# Side-chain replacements in a minibinder against a phage gp6-like connector protein

The target was a phage gp6-like head-tail connector protein of bacterial origin. Its binding site comprised a largely helical surface, mixing hydrophobic and polar side chains, and an adjoining loop.

Target sequence: MRLKVIVPPASEPVSLQEMCAYLRLDCDEEQSLIGQLIKAARQYCEDFQHRAYLRQTLELVDRPMNNILELPRSENLQEVLSVSNATLNNVGYTVVQDLLARLCFTAEKNNVTVRYVTGVEDAAGVDEQVKLAIRMLVAHWFENRTAVSFGNTIPREVPLAVKALLEPGRIITL

Starting minibinder, 76 residues: SGEEERRIKQLLEKLYKLAEEVRKSGLSPNPAKVLEIGAQEIEEAVKEGDARMTFTHALLSEMLVDRFKGEVKKRQ

In silico complex, binder last:
């Protein structure tokens, strides 16, 4: 299984202005760093919970099991853009939406490539506990930022309290 | 500093007290567990003598207290 972000979210669940207000910072001087930290925190939370928060395009390459393919992070599936395999650019399928979306095929035994749009339209639809987790991560990494060297190294330590906060929303896939 | 140690002790007491209040309120046990883990992260940083991590975990725990104190108040 291979999952890639093809088109990232156009915005973040926590805005730069919200985060700067929370940290009581002047955004003009810290804008680039805070923005990078928000993006990293959101990506961490999405990976931890196996969710896609805001509207984004994903690509899955995987093999159906019993002619069924479950789409990761598809709890808010908006659209299936394409389904292809090694020989066909337009493989036939049907969609069943449970917690996650499943593609059902007549007969597919080999890898298919699926591109799909998933996530909610705006930050109001993102769980408040996720936004809190993002704010906590940004604050943690900002306060623990070491002197900048070559490259933009962001600390990756995640407090246990943040993981515990995220745990109830975690989607477990078999 | 003694003032910082006193503030940390008061925060730890607040965290454990709020966790207990959350358990008694009939809310989900997860906020109580999160508060307790936050307190444990402070205690570990203090035990290790890591002043920077003590300050950072205290900051995060204040965010937890602010969030979950409001939840308990709404239930009353």
């Amino acid at each position: 299984m291979r999952l890639k972000v093809i088109v990232p979210p156009a915005s973040e669940p926590v805005s730069l202005q919200e985060m700067c207000a929370y940290l009581r910072l002047d955004c003009d001087e810290e804008q680039s760093l805070i923005g990078q930290l928000i993006k990293a925190a959101r990506q961490y939370c999405e990976d931890f919970q196996h969710r896609a928060y805001l509207r984004q395009t994903l690509e899955l390459v995987d093999r159906p099991m019993n002619n069924i393919l479950e789409l990761p992070r598809s709890e808010n599936l908006q659209e299936v853009l394409s389904v292809s395999n090694a020989t066909l650019n337009n493989v036939g399928y049907t969609v069943v939406q449970d917690l996650l979306a499943r593609l059902c095929f007549t007969a597919e035994k080999n890898n298919v490539t699926v591109r799909y749009v998933t996530g909610v339209e705006d930050a109001a639809g993102v769980d408040e506990q996720v936004k809190l987790a993002i704010r906590m991560l940004v604050a943690h990494w900002f306060e623990n930022r070491t002197a900048v060297s070559f490259g933009n190294t962001i600390p990756r330590e995640v407090p246990l309290a943040v993981k515990a906060l995220l745990e109830p929303g975690r989607i477990i896939t078999l | 500093s003694g003032e910082e140690e006193r503030r940390i002790k008061q925060l730890l007491e607040k965290l454990y007290k709020l966790a207990e209040e959350v358990r008694k309120s009939g809310l989900s046990p997860n906020p109580a567990k999160v508060l307790e883990i936050g307190a444990q992260e402070i205690e570990e940083a203090v035990k290790e003598g890591d002043a920077r991590m003590t300050f950072t975990h205290a900051l995060l725990s204040e965010m937890l207290v602010d969030r979950f104190k409001g939840e308990v108040k709404k239930r009353q």

The binder met this site with its second and third helices. Helix 2 lay along the target segment from Pro159 to Pro168, while helix 3 mainly covered the stretch from Leu132 to Asn144. Every structure and every effect on binding described here was computed by modelling the complex, and none was measured. Each variant was made from, and compared with, the best design at that point, termed the parent.

## E41K and F68L

Together, E41K in helix 2 and F68L in helix 3 were predicted to weaken binding greatly. The binder's Glu41 had rested against target Pro159 and Leu160 and hydrogen-bonded to the backbone of Leu160 and Ala161, whereas Phe68 only grazed target Gln129 and Leu165. The variant could not be placed reliably. Backbone amides at the start of a helix suit a carboxylate, so lysine was plausibly a mismatch, although its effect was not isolated.

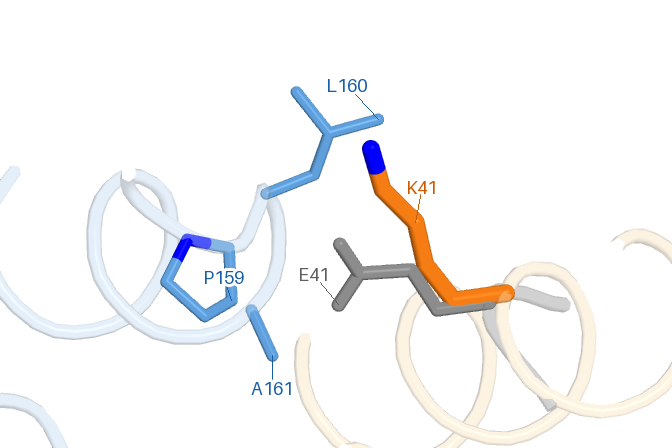
E41K overlaid on the parent's pose, with the old side chain in gray, the new one in orange and target Pro159, Leu160 and Ala161 in blue. In every panel, a dashed line is a polar contact in that particular model; the discussion ignores those that don't recur across predictions.

## G38W and L64W

Introducing tryptophans through G38W and L64W was expected to hurt severely. In the parent, Gly38 of helix 2 had lightly touched target Ala161, and Leu64 of helix 3 had packed against target Met136. No dependable arrangement of the complex emerged, perhaps because one or both indole rings were too bulky for the space between the proteins.

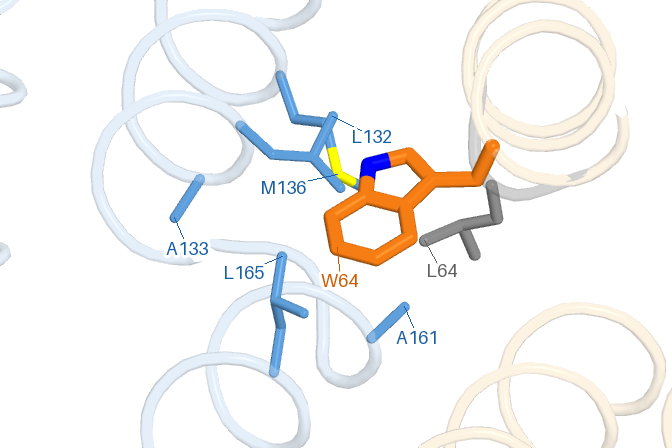
L64W superimposed on the parent's pose, near target Leu132, Met136, Ala161 and Leu165.

## R52E and M63G

The helix 3 replacements R52E and M63G were predicted to weaken binding sharply. Binder Arg52 had hydrogen-bonded to the backbone of target Glu143, and Met63 had lain against target Tyr22, Arg135 and Met136. The variant's position on the target was uncertain. Charge repulsion near Glu143, the loss of methionine packing and the poor helix propensity of glycine could each have contributed.

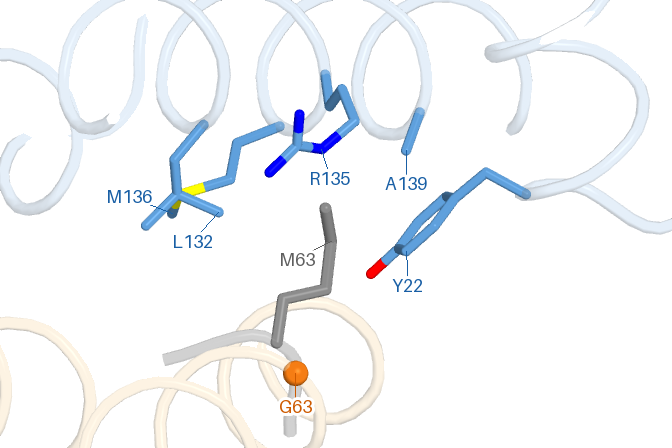
M63G overlaid on the parent's pose, with target Tyr22, Arg135 and Met136.

## G49K and R52Q

Combining G49K, in a binder loop, with R52Q was expected to help, and this variant became the parent. Neither glycine nor lysine at position 49 made a persistent target contact, and Gln52 kept the hydrogen bond that arginine had made to the backbone of target Glu143. The contacts therefore did not explain the gain.

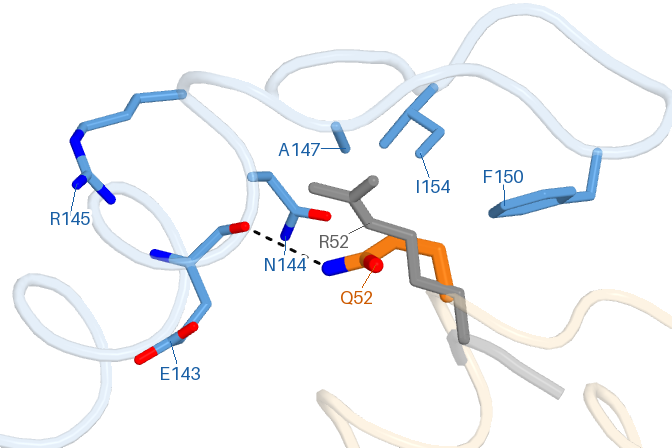
R52Q beside target Glu143, Asn144 and Arg145.

## R67F

The single replacement R67F in helix 3 was predicted to strengthen binding and was carried forward. Arginine had packed only against target Leu132, whereas phenylalanine also reached Glu128 and Gln129. The binder's neighbouring Phe68 now settled against target Gln129 as well. A rigid, nonpolar ring probably covered the leucine and the aliphatic parts of the nearby polar residues better than a flexible, charged chain had.

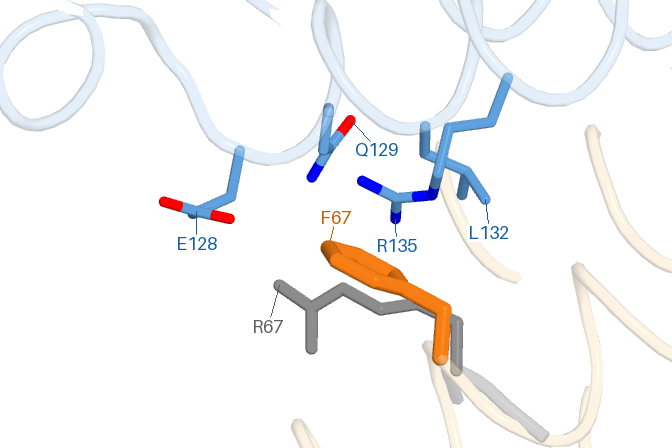
R67F among target Glu128, Gln129, Leu132 and Arg135.

## L60F and M63R

With L60F and M63R, in the middle of helix 3, binding was predicted to weaken markedly. Binder Leu60 had fitted against target Met136, His140 and Pro159, beside the patch covered by Met63, and the variant had no reliable placement. Phenylalanine may have crowded this region, while arginine would have brought a positive charge close to target Arg135.

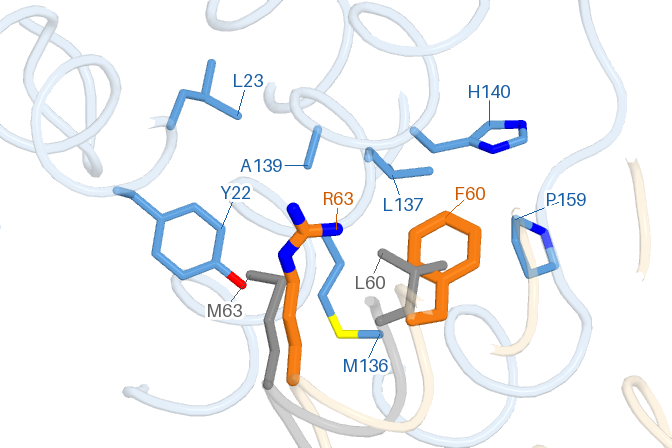
L60F and M63R with target Tyr22, Met136, His140 and Pro159.

## F67T and F68S

Exchanging adjacent aromatic residues through F67T and F68S was expected to hurt greatly. The binder's Thr67 retained contact with target Leu132 but not Glu128 or Gln129, and Ser68 kept none of the packing of Phe68 against target Gln129 and Leu165. These small polar side chains were apparently too short to cover this end of the site.

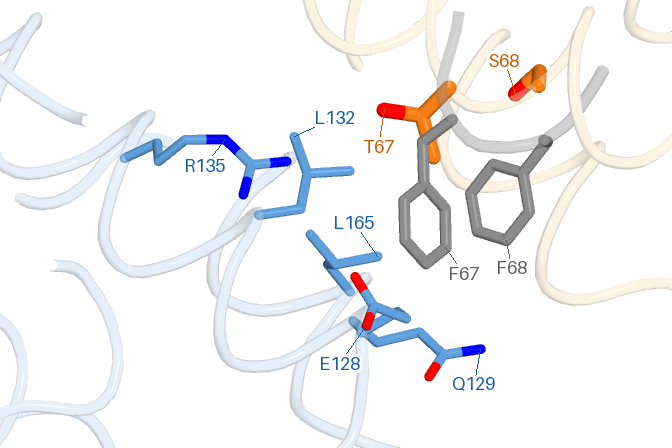
F67T and F68S facing target Glu128, Gln129, Leu132 and Leu165.

## L60F and M63W

Pairing L60F with M63W was predicted to weaken binding severely. Both residues kept their predecessors' contacts and reached target Ala139, and Trp63 also met target Leu132. Elsewhere, however, binder Thr56, Leu59 and Phe68 lost their packing against target His140, Glu143 and Gln129, respectively. Extra bulk at the centre of helix 3 may have levered the flanking turns away from the surface.

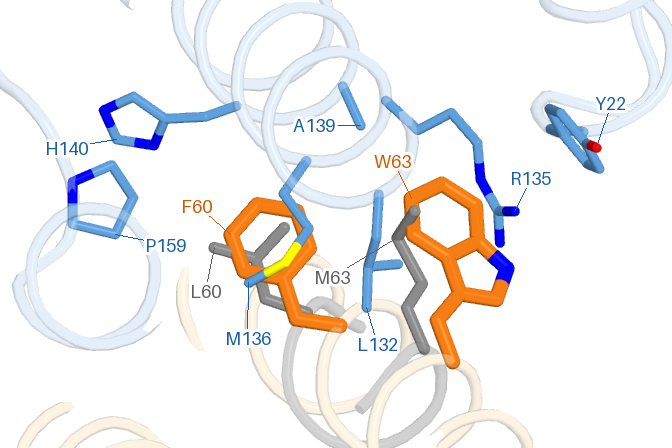
L60F and M63W against target Tyr22, Leu132, Met136, Ala139 and His140.

## F55Y and F67Q

The variant carrying F55Y and F67Q, both in helix 3, was expected to bind more weakly. Tyr55 lay against target Glu143 just as phenylalanine had. Gln67 retained only target Leu132, and binder Phe68 lost its contacts with target Gln129 and Leu165. These losses pointed towards position 67, although the pair alone could not establish the cause.

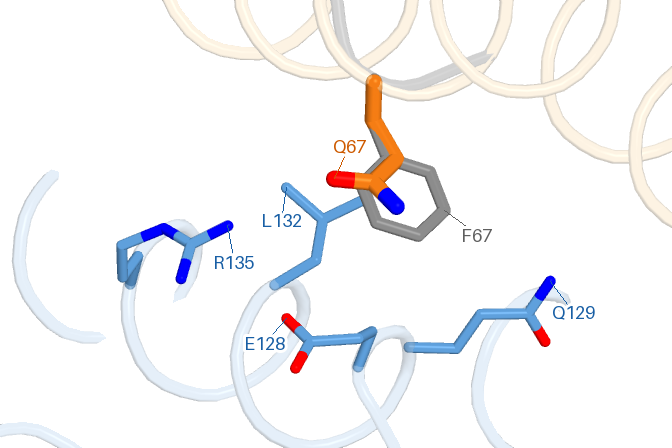
F67Q near target Glu128, Gln129 and Leu132.

## N30H and T56I

Predicted binding was essentially unchanged by N30H in helix 2 and T56I in helix 3, so the parent was retained. His30 preserved the hydrogen bond to the backbone of target Ala164 and the contact with Pro168, adding Leu165. Ile56 extended from target His140 to Glu143 and Asn144. Either the added packing was worth little or the replacements offset each other.

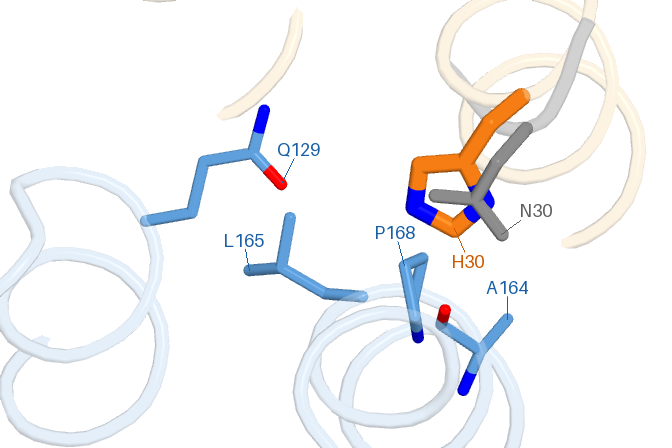
N30H alongside target Ala164, Leu165 and Pro168.

## F67Y and F68I

Taken together, F67Y and F68I were expected to hurt. Tyr67 stayed against target Leu132 and hydrogen-bonded to Gln129, but no longer packed against Glu128, while Ile68 made no lasting target contact. Binder Met53 gained a contact with target His140. The new interactions seemingly failed to compensate for the packing that the phenylalanines had provided.

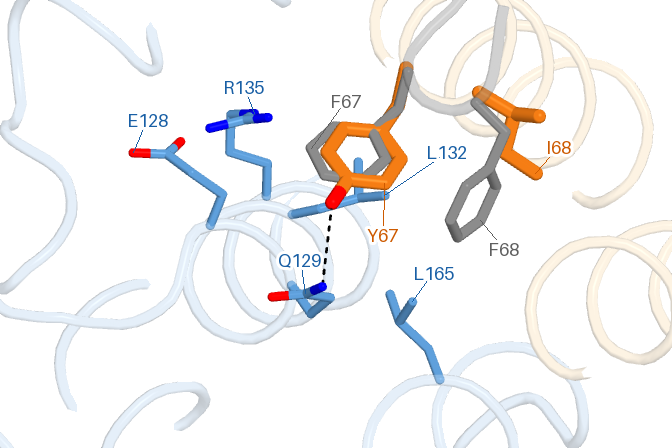
F67Y and F68I with target Glu128, Gln129, Leu132 and Leu165.

## P31N and T56S

P31N in helix 2, combined with T56S, was predicted to strengthen binding, and both entered the parent. Pro31 had lacked a stable target contact, whereas Asn31 hydrogen-bonded to target Gln129. Ser56 exchanged threonine's packing against target His140 for hydrogen bonds to His140 and Asn144. Binder Met53 also came against His140, while Phe68 lost target Leu165. Better polar pairing at either end of the site was a plausible explanation, but neither replacement could be credited alone.

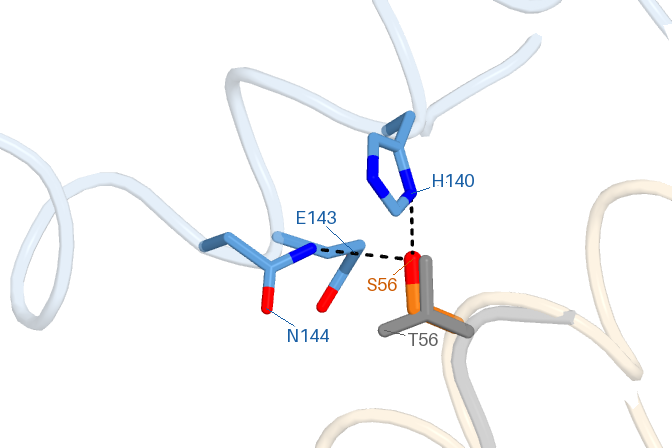
T56S next to target His140, Glu143 and Asn144.

## Q52K

On its own, Q52K was expected neither to help nor to hurt appreciably, and it was not kept. Lysine gave up the hydrogen bond to the backbone of target Glu143 and merely brushed Glu143 and Asn144. That bond thus appeared dispensable, unless lysine's charge near the target glutamate made up for it.

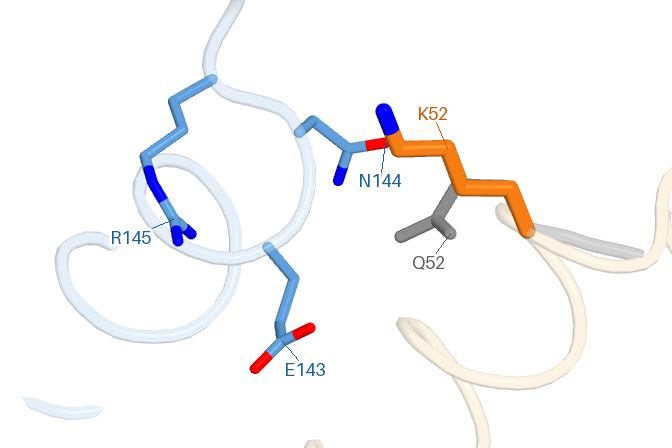
Q52K near target Glu143, Asn144 and Arg145.

## E41M and F67M

Placing methionine in both interface helices, through E41M and F67M, was predicted to weaken binding greatly. Met41 packed against target Pro159, Leu160 and Ala161 but lacked glutamate's backbone hydrogen bonds, and Met67 lost target Gln129. Binder Ser56 also lost its bond to target His140, while His57 and Phe68 parted from target Pro159 and Gln129, respectively. Such scattered losses suggested that the binder had shifted, possibly for want of its glutamate anchor.

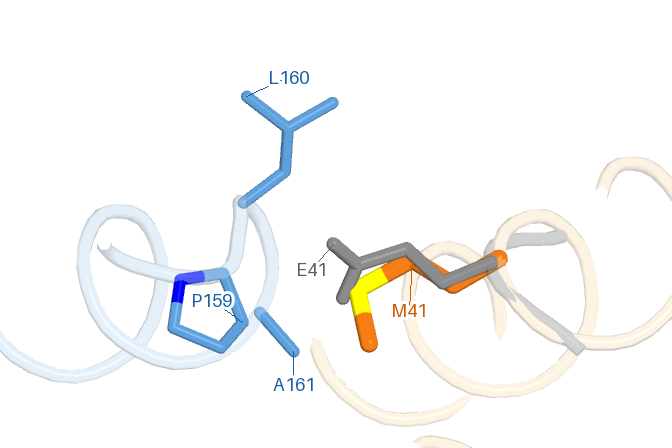
E41M against target Pro159, Leu160 and Ala161.

## V34I and I37Y

Enlarging side chains of helix 2 with V34I and I37Y was expected to hurt. Ile34 kept valine's contacts with target Ala164 and Leu165, and Tyr37 added target Ala164 to Leu160 and Ala161. However, binder Asn30 no longer packed against target Pro168, nor Phe68 against target Gln129. The larger residues may have prevented the helix from seating closely.

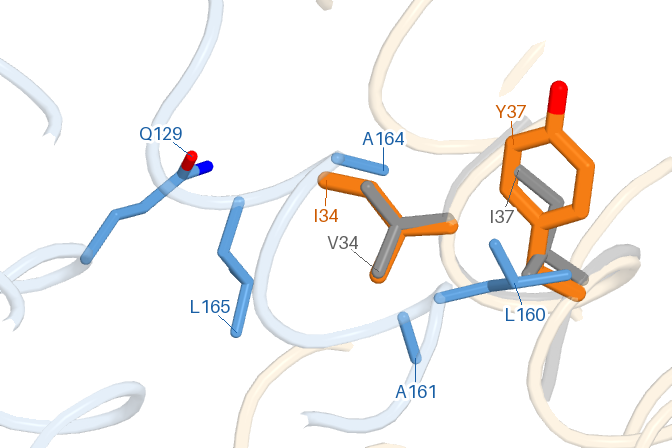
V34I and I37Y along target Leu160, Ala161, Ala164 and Leu165.

## F55Y

Made alone, F55Y left predicted binding about the same, and the parent stood. Either ring rested against target Glu143, and the hydroxyl added no hydrogen bond to the target. Although the parent had since changed, this supported F67Q as the harmful member of the earlier pair.

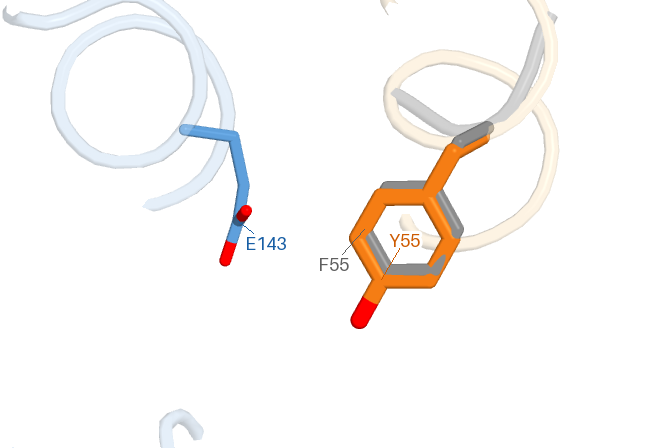
F55Y beside target Glu143.

## E41L and L64Y

A large loss of binding was predicted for E41L with L64Y. The variant could not be positioned with confidence. Leucine had no means of reproducing the hydrogen bonds from Glu41 to the backbone of target Leu160 and Ala161, and tyrosine put a larger, more polar group where Leu64 had met target Met136. Either change could have been responsible.

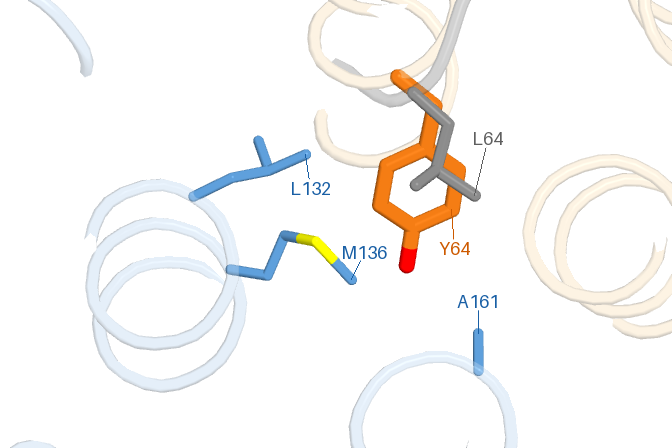
L64Y with target Leu132, Met136 and Ala161.

## M53L and F67S

The helix 3 pair M53L and F67S was predicted to weaken binding. Position 53 moved from target His140 and Asn144 to Arg156, and Ser67 retained only target Leu132. Binder Phe68 traded target Gln129 for Leu132 and Leu165, while Val34 gained target Ala161. This rearrangement apparently did not make up for the packing lost towards both ends of the helix.

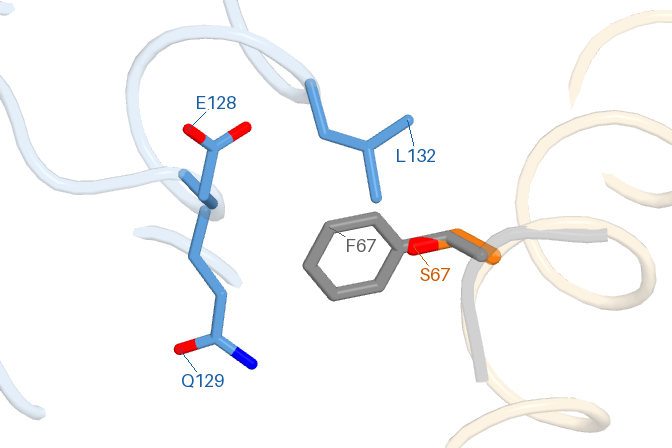
F67S facing target Glu128, Gln129 and Leu132.

## The resulting design and the preferences of the site

The best design carried P31N, G49K, R52Q, T56S and R67F. It was predicted to bind far more strongly than the starting design, with a confidently modelled interface.

Final sequence: SGEEERRIKQLLEKLYKLAEEVRKSGLSPNNAKVLEIGAQEIEEAVKEKDAQMTFSHALLSEMLVDFFKGEVKKRQ

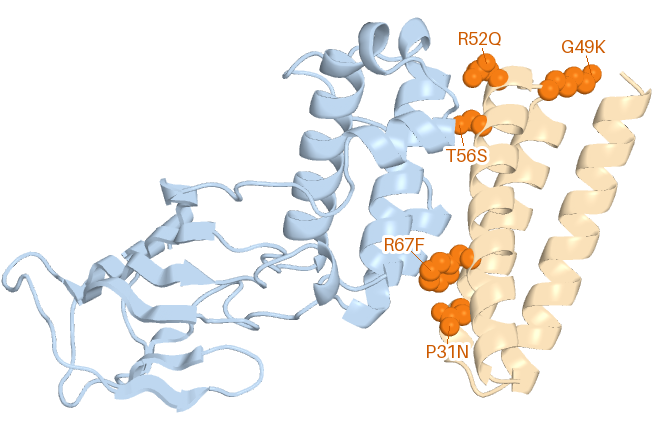
The final complex, with the target in pale blue, the binder in pale orange and side chains that differ from the start as orange spheres.

The predictions favoured a binder with a hydrophobic centre of moderate size: Leu60, Met63 and Leu64 around target Met136, and Val34 and Ile37 along target Leu160 to Leu165. Phenylalanine at binder position 67, covering target Glu128, Gln129 and Leu132, gave the only gain traced to a single replacement, and no variant that altered its neighbour Phe68 matched its parent.

Around this centre, the favoured side chains were hydrogen-bonding ones. Binder Glu41 engaged the backbone of target Leu160 and Ala161, Asn31 paired with target Gln129, and Ser56 with target His140 and Asn144. Binder position 52 accepted glutamine or lysine, and position 55 phenylalanine or tyrosine.

The predictions disfavoured removing the carboxylate at binder position 41, giving up phenylalanine at 67 or 68, placing glycine or arginine at 63, and introducing aromatic bulk at 37, 38, 60, 63 or 64. Because these cautions came from paired replacements, they were firmer as a pattern than for any single position. Overall, the site appeared to prefer a close-fitting aliphatic centre, flanked by aromatic packing and well-placed hydrogen bonds.